Researcher: How does a small helical binder grip a site made mostly of loops, where aromatic rings and prolines lie among charged side chains? The target is phosphatidylethanolamine-binding protein.

Target sequence: MALRITSPDFSDGEVIPKKFTCDAQDVSPKLEWKGPPANTESFALIMDDPDAPGGTWVHWVLYDVPADGRELPEKLPSQEQLASGSRQGRNDFGKIGYGGPCPPPGKPHRYFFKLYALDTKLNLKPGVTKADLERTMKSHIVAQAELVGKYGR

Starting binder, 93 residues: QSLEEILLEIVEEVVEKYGMEEFEKELKKKVKELFKKASKKERKIIKKFLKKTGYKASPKGLYGIYSNAKDAFEKKGNKKLAKIAKKLKKALI

Predicted starting complex, target first:
Amino acid sequence: MALRITSPDFSDGEVIPKKFTCDAQDVSPKLEWKGPPANTESFALIMDDPDAPGGTWVHWVLYDVPADGRELPEKLPSQEQLASGSRQGRNDFGKIGYGGPCPPPGKPHRYFFKLYALDTKLNLKPGVTKADLERTMKSHIVAQAELVGKYGR
Amino acid sequence: QSLEEILLEIVEEVVEKYGMEEFEKELKKKVKELFKKASKKERKIIKKFLKKTGYKASPKGLYGIYSNAKDAFEKKGNKKLAKIAKKLKKALI
């Protein structure tokens, strides 16, 4: 079974509900996945927007998600260290954790939730960026999947 | 109208007219014109503003600068400049 990520709140390629955006509560959506390789020791997740006028905009960085994890609950706290053992990095808003879609008026943007199954825990210090995570995890990726949502204002 | 207000309005004009692709080039042109006519005292203010705003800053750096500017202007009660700063930071995302 191949690695696959989904959300109960929106289908791949469809609109992200306002609840998860700057137009409402701006909380993280629930995410679920299945089919990780047997040698998975942790997961990482990067949410970014390649359509932003300022260049690819990073909305969320997670790593050291436990190997037995199969979901992220809705409304994760904006903390570097989570009770689950997962850690969150710094997004391009300069904050720890999730920052929701907030595109300027116009064409909807695509928001990519990229999940990576890794053969190791990274044990990086809290507050890392997407660039730090990608550099460190590159040789450890054993599977990846993505979920795409759209949002326009 | 303070010189800082004029400079922020120039930044807004450049973003609106030229976008972020030509931001540094066009901002330099507009500021050079202002600098040419500026007094010695005003030139110091312009240099300080450019250093602090980091007009050579990446889009992500500019987001932080405009976000801080919005908060600072709100605290001072300057609603006009707070709105401009808010518009500029949102144009990046």
């Amino acid at each position: 079974m191949a690695l696959r990520i989904t959300s109960p709140d929106f289908s791949d390629g469809e609109v992200i509900p306002k609840k998860f955006t700057c137009d409402a509560q701006d909380v993280s959506p629930k995410l679920e996945w299945k089919g990780p390789p047997a040698n998975t020791e942790s997961f990482a997740l990067i949410m970014d927007d390649p359509d932003a006028p300022g260049g690819t905009w990073v909305h969320w960085v997670l790593y050291d998600v436990p190997a037995d994890g199969r979901e992220l609950p809705e409304k994760l706290p904006s903390q570097e260290q989570l009770a689950s053992g997962s850690r969150q990095g710094r997004n391009d808003f300069g904050k720890i954790g999730y920052g929701g879609p907030c595109p300027p008026p116009g064409k909807p943007h695509r928001y990519f939730f990229k999940l990576y199954a890794l053969d190791t825990k990274l044990n990086l210090k809290p507050g890392v960026t997407k660039a730090d995570l990608e550099r460190t995890m590159k040789s450890h990726i054993v599977a990846q999947a993505e979920l795409v949502g759209k949002y326009g204002r | 109208q303070s010189l800082e207000e004029i400079l922020l309005e120039i930044v807004e004009e450049v973003v609106e007219k030229y976008g972020m692709e030509e931001f540094e080039k066009e901002l330099k042109k507009k500021v050079k014109e202002l600098f040419k006519k500026a007094s010695k005292k005003e030139r110091k203010i312009i240099k300080k503003f450019l250093k602090k705003t980091g007009y050579k800053a990446s889009p992500k750096g500019l987001y932080g600068i405009y976000s801080n500017a919005k908060d600072a202007f709100e605290k001072k009660g300057n609603k006009k400049l707070a709105k401009i700063a808010k518009k500029l930071k949102k144009a990046l995302i």

Modeller: It must cover the nonpolar patches while accommodating the charges. Every structure and outcome here is computed from modelled complexes, not measured.

Researcher: Each step swaps binder residues in the working design, the best so far. Is K60D+K90F+I93M better, worse or a tie?

Modeller: Predicted worse, with no reliable pose. Binder K60, in helix 4, forms a salt bridge with target D92, and aspartate would put like charges together. That may contribute, but K90 near target R153 and I93 against target W57, F93 and C102 change too.

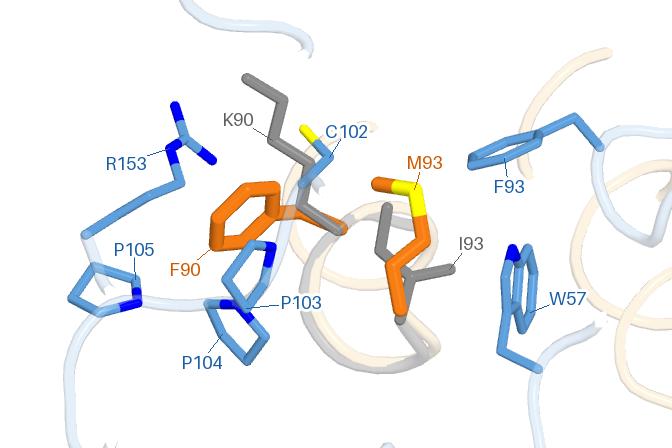
I93M and K90F near target W57, F93, C102 and R153, with old side chains gray, new ones orange and target residues blue. In every panel, a dashed line is a polar contact in that particular model; only those that persist from model to model count as bonds in the text.

Researcher: Will K60Y engage the target more strongly?

Modeller: No, less strongly in the prediction, and the docking becomes uncertain. Besides its salt bridge, binder K60 lies against target W57 and hydrogen-bonds to the backbone of target T56. A rigid ring probably cannot replace that flexible, polar-tipped chain.

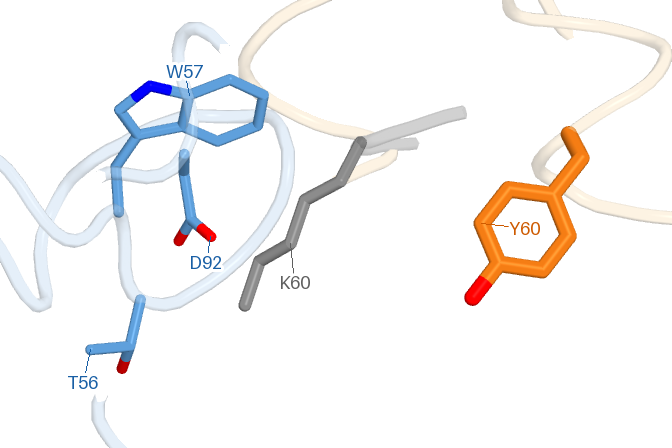
K60Y laid onto the earlier pose, beside target T56, W57 and D92.

Researcher: Should I prioritize P59F+Y63L+L92S?

Modeller: No, predicted binding falls. Binder P59 rests on target G54, binder Y63 on target W57 and F93, and binder L92 on that same tryptophan. All three nonpolar contacts are altered, and without a dependable pose I cannot apportion blame.

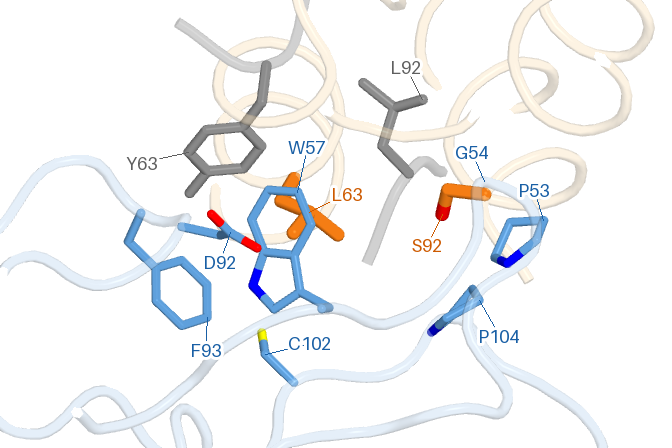
L92S and Y63L near target G54, W57 and F93.

Researcher: Does K60R+L92V+I93V tend to improve or spoil binding?

Modeller: It is predicted to spoil it, leaving no clear binding mode. Arginine keeps the positive charge, while both valines shorten binder side chains touching target W57. Lost packing is plausible but not isolated.

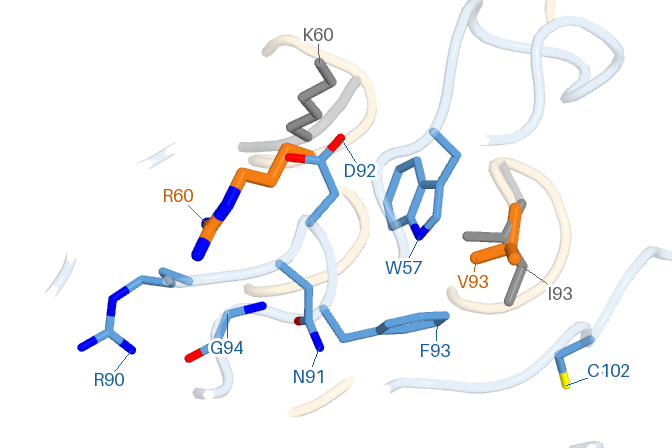
I93V and K60R near target W57, D92, F93 and C102.

Researcher: Is P59Y harmful or helpful?

Modeller: Harmful, the predictions suggest, and the pose is unresolved. Binder P59 sits in helix 4 against target G54. Glycine allows a close approach to the backbone, so tyrosine may be too bulky.

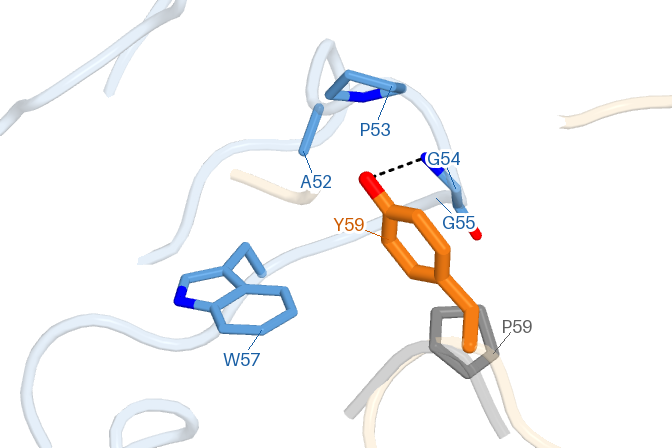
P59Y beside target P53, G54 and W57.

Researcher: Is K60E+Y63M+L92G worse than the working design?

Modeller: Yes, it is predicted worse, with no trustworthy placement. The binder reverses the charge facing target D92 and gives up both a ring and a leucine against target W57. Any of these could matter.

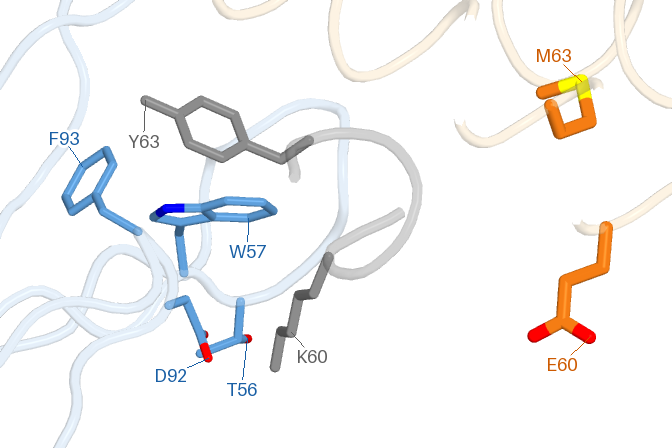
K60E and Y63M laid onto the earlier pose, near target W57, D92 and F93.

Researcher: How would you rate K60V+A91Y+I93M?

Modeller: Worse, by prediction, and it finds no settled pose. Valine cannot make binder K60's polar contacts, tyrosine adds bulk where binder A91 grazes target P53, and methionine reshapes the binder's tail. Their effects are inseparable.

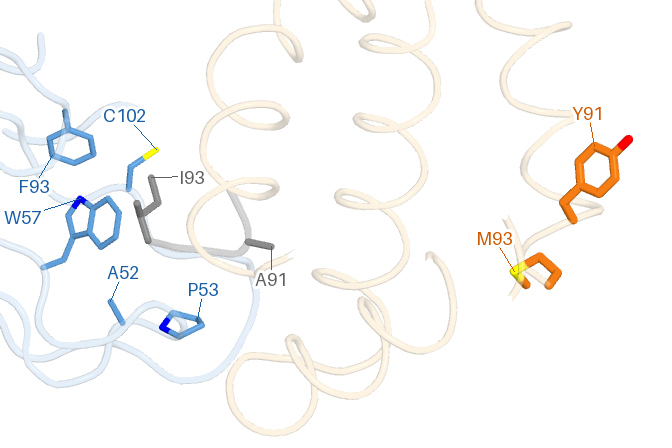
I93M and A91Y laid onto the earlier pose, near target P53, W57 and F93.

Researcher: Will K90I+A91M strengthen the interaction?

Modeller: Yes, in the prediction, and both swaps enter the working design. In helix 5, binder K90 sits near the like-charged target R153, whereas I90 packs against target P104. Binder M91 only brushes target P53 and P104. Trading repulsion for nonpolar contact likely helps, though neither swap appears alone.

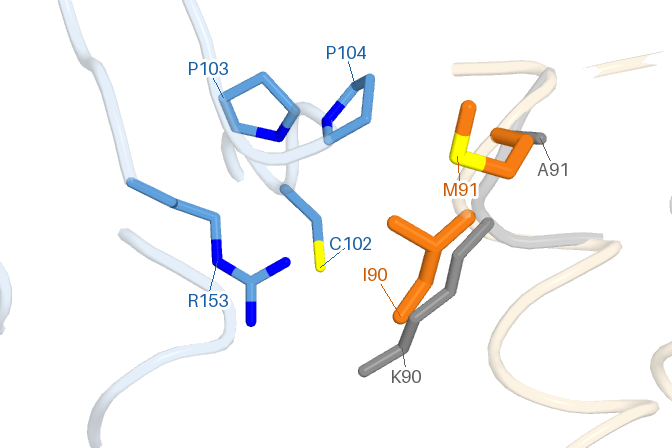
K90I and A91M near target P104 and R153.

Researcher: Is P59Y+K60Q+I93R worth prioritizing?

Modeller: No, predicted binding falls sharply, and no convincing pose emerges. P59Y already fares poorly alone, and I93R brings charge to the nonpolar patch of target W57, F93 and C102. K60Q removes a salt bridge, but its own effect is hidden.

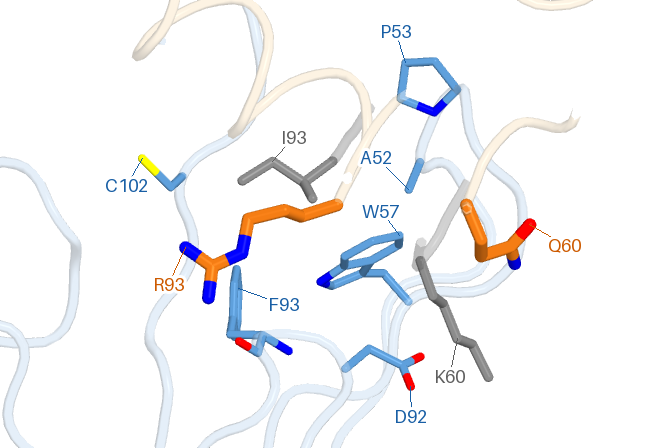
I93R and K60Q laid onto the earlier pose, near target W57, D92 and F93.

Researcher: Does K60Q+Y66L+I84E improve binding or spoil it?

Modeller: It improves predicted binding greatly, and all three carry forward. Binder Q60 still lies against target W57, with a hydrogen bond to target D92 replacing the salt bridge. Binder positions 66 and 84 make no steady target contact before or after.

Elsewhere, binder M20 gains packing on target P53 and G54, and binder F23 on target P53, while binder L92 loses its backbone hydrogen bond to target G54. The helices may settle differently, but no single swap earns the credit.

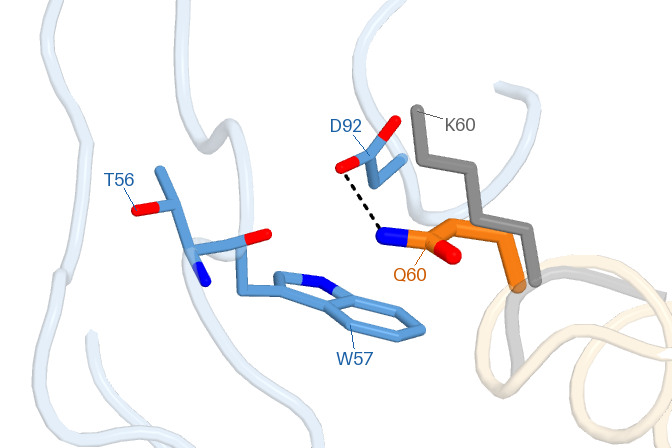
K60Q beside target T56, W57 and D92.

Researcher: Does Y63H help or harm?

Modeller: It does considerable harm in the prediction. Binder Y63, in helix 4, touches target W57 and F93. Histidine keeps only the tryptophan contact, and the pose shifts. The smaller, more polar ring apparently cannot span both aromatics.

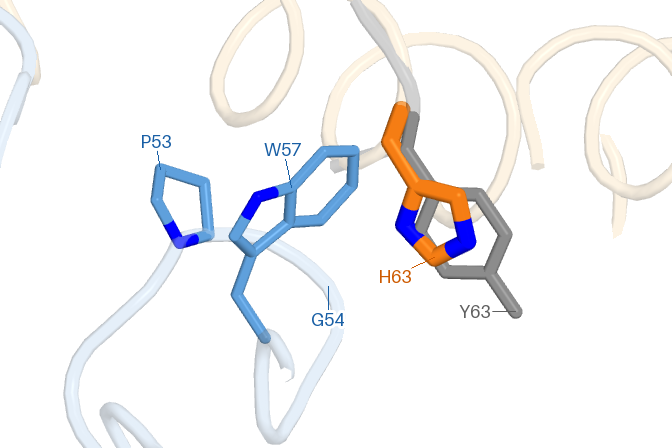
Y63H near target P53, G54 and W57, with the old binder laid onto the new pose.

Researcher: Does F23V+Q60R fall below the working design?

Modeller: No, it is predicted about equivalent, so the working design stays. Binder V23, in helix 2, loses phenylalanine's contact with target P53. Binder R60 forms a salt bridge with target D92 but leaves target W57. The changes may cancel, or each may matter little.

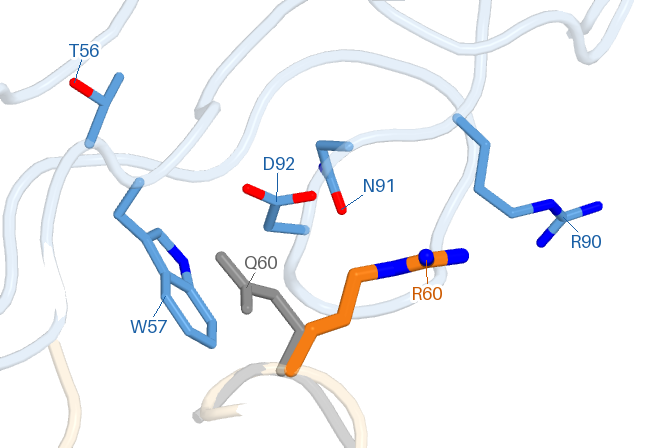
Q60R beside target W57 and D92.

Researcher: Where does F23M+Y63A+I93N rank?

Modeller: Far worse in the prediction, with its placement uncertain. Binder position 23, beside target P53, stays nonpolar. Alanine and asparagine strip hydrophobic cover from target W57 and F93, a plausible cause that this combination cannot establish.

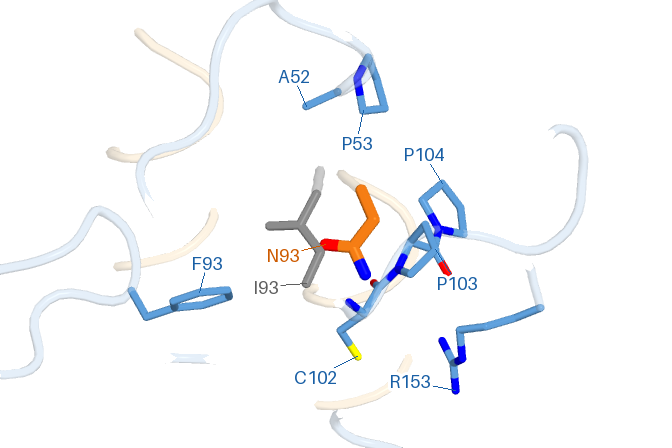
I93N laid onto the earlier pose, near target F93 and C102.

Researcher: Will Y18E+I90F+L92V grip more strongly?

Modeller: No, much less strongly, as modelled. Binder I90 touches target C102 and P104, but F90 keeps only the cysteine. Binder E18, in helix 1, still meets target G54, now with a charge in place of a ring, and binder V92 makes only glancing contacts, as leucine does. These small contact changes don't fully explain the drop.

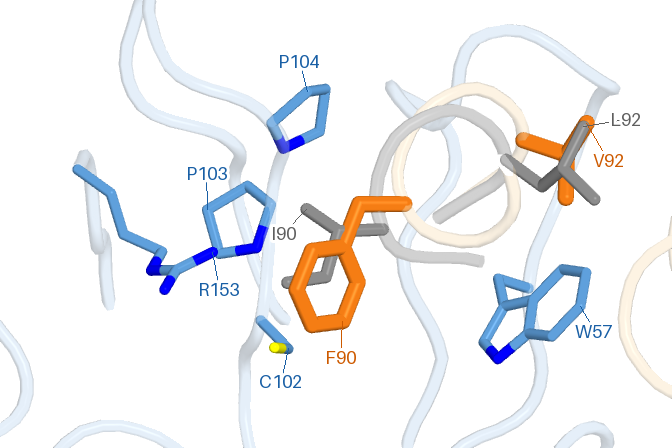
I90F and L92V near target W57, C102 and P104.

Researcher: Should M20A+Y63M+I90L be a priority?

Modeller: No, expected binding drops steeply, and the docking is unreliable. The binder shortens M20 over target P53 and G54, loses its ring against target W57 and F93, and changes branching beside target P104. Staying nonpolar seems insufficient without the matching shape.

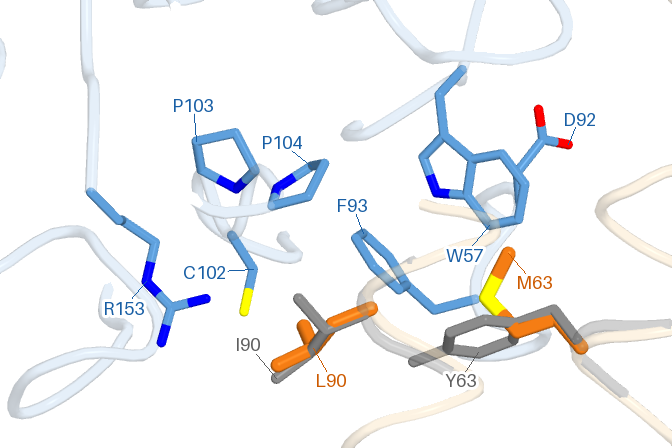
Y63M and I90L laid onto the earlier pose, near target W57, F93 and P104.

Researcher: Does F23M tend to improve or spoil binding?

Modeller: It improves predicted binding and joins the working design. Binder M23 packs against target P53 just as phenylalanine does, so the contacts don't explain the gain. Perhaps a flexible chain fits the proline better while retaining the reach valine lacks.

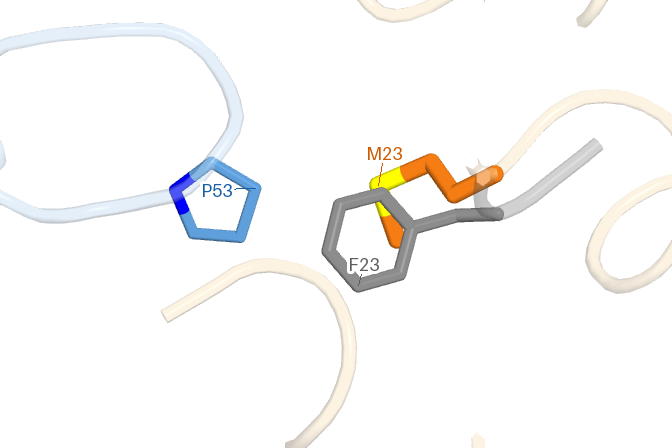
F23M beside target P53.

Researcher: Which design is best overall?

Modeller: The one carrying F23M+K60Q+Y66L+I84E+K90I+A91M. It has a confidently modelled interface and is predicted to bind far better than the start.

Final sequence: QSLEEILLEIVEEVVEKYGMEEMEKELKKKVKELFKKASKKERKIIKKFLKKTGYKASPQGLYGILSNAKDAFEKKGNKKLAKEAKKLKIMLI

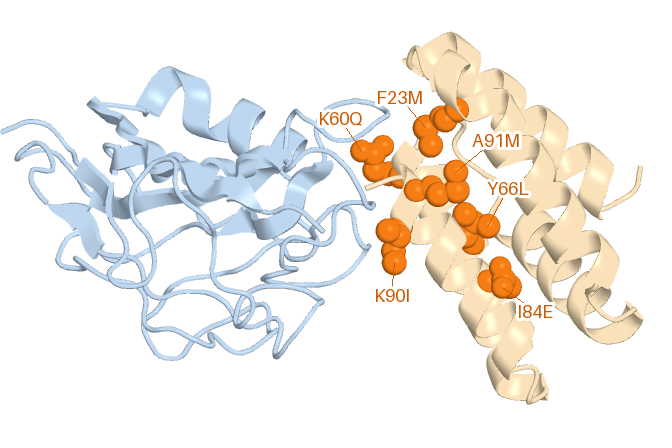
The final complex, with the target pale blue, the binder pale orange and side chains that differ from the start as orange spheres.

Researcher: What does this target want from a binder?

Modeller: The predictions favor nonpolar cover for target W57 and F93, supplied by binder Y63 and I93, although I93 only ever changes alongside other residues. Over target P53 and G54, they favor binder Y18, compact P59, and flexible methionines at 20 and 23. Binder I90 suits target C102 and P104.

Binder position 60 appears to need a flexible hydrogen-bond donor. Glutamine reaches target D92 and the T56 backbone while lying against target W57, so a salt bridge is not essential.

The clearest things to avoid are tyrosine at binder positions 59 or 60 and histidine at 63. On the weaker evidence of combined swaps, the predictions also disfavor acids facing target D92, positive charge beside target R153, and polar side chains at binder position 93.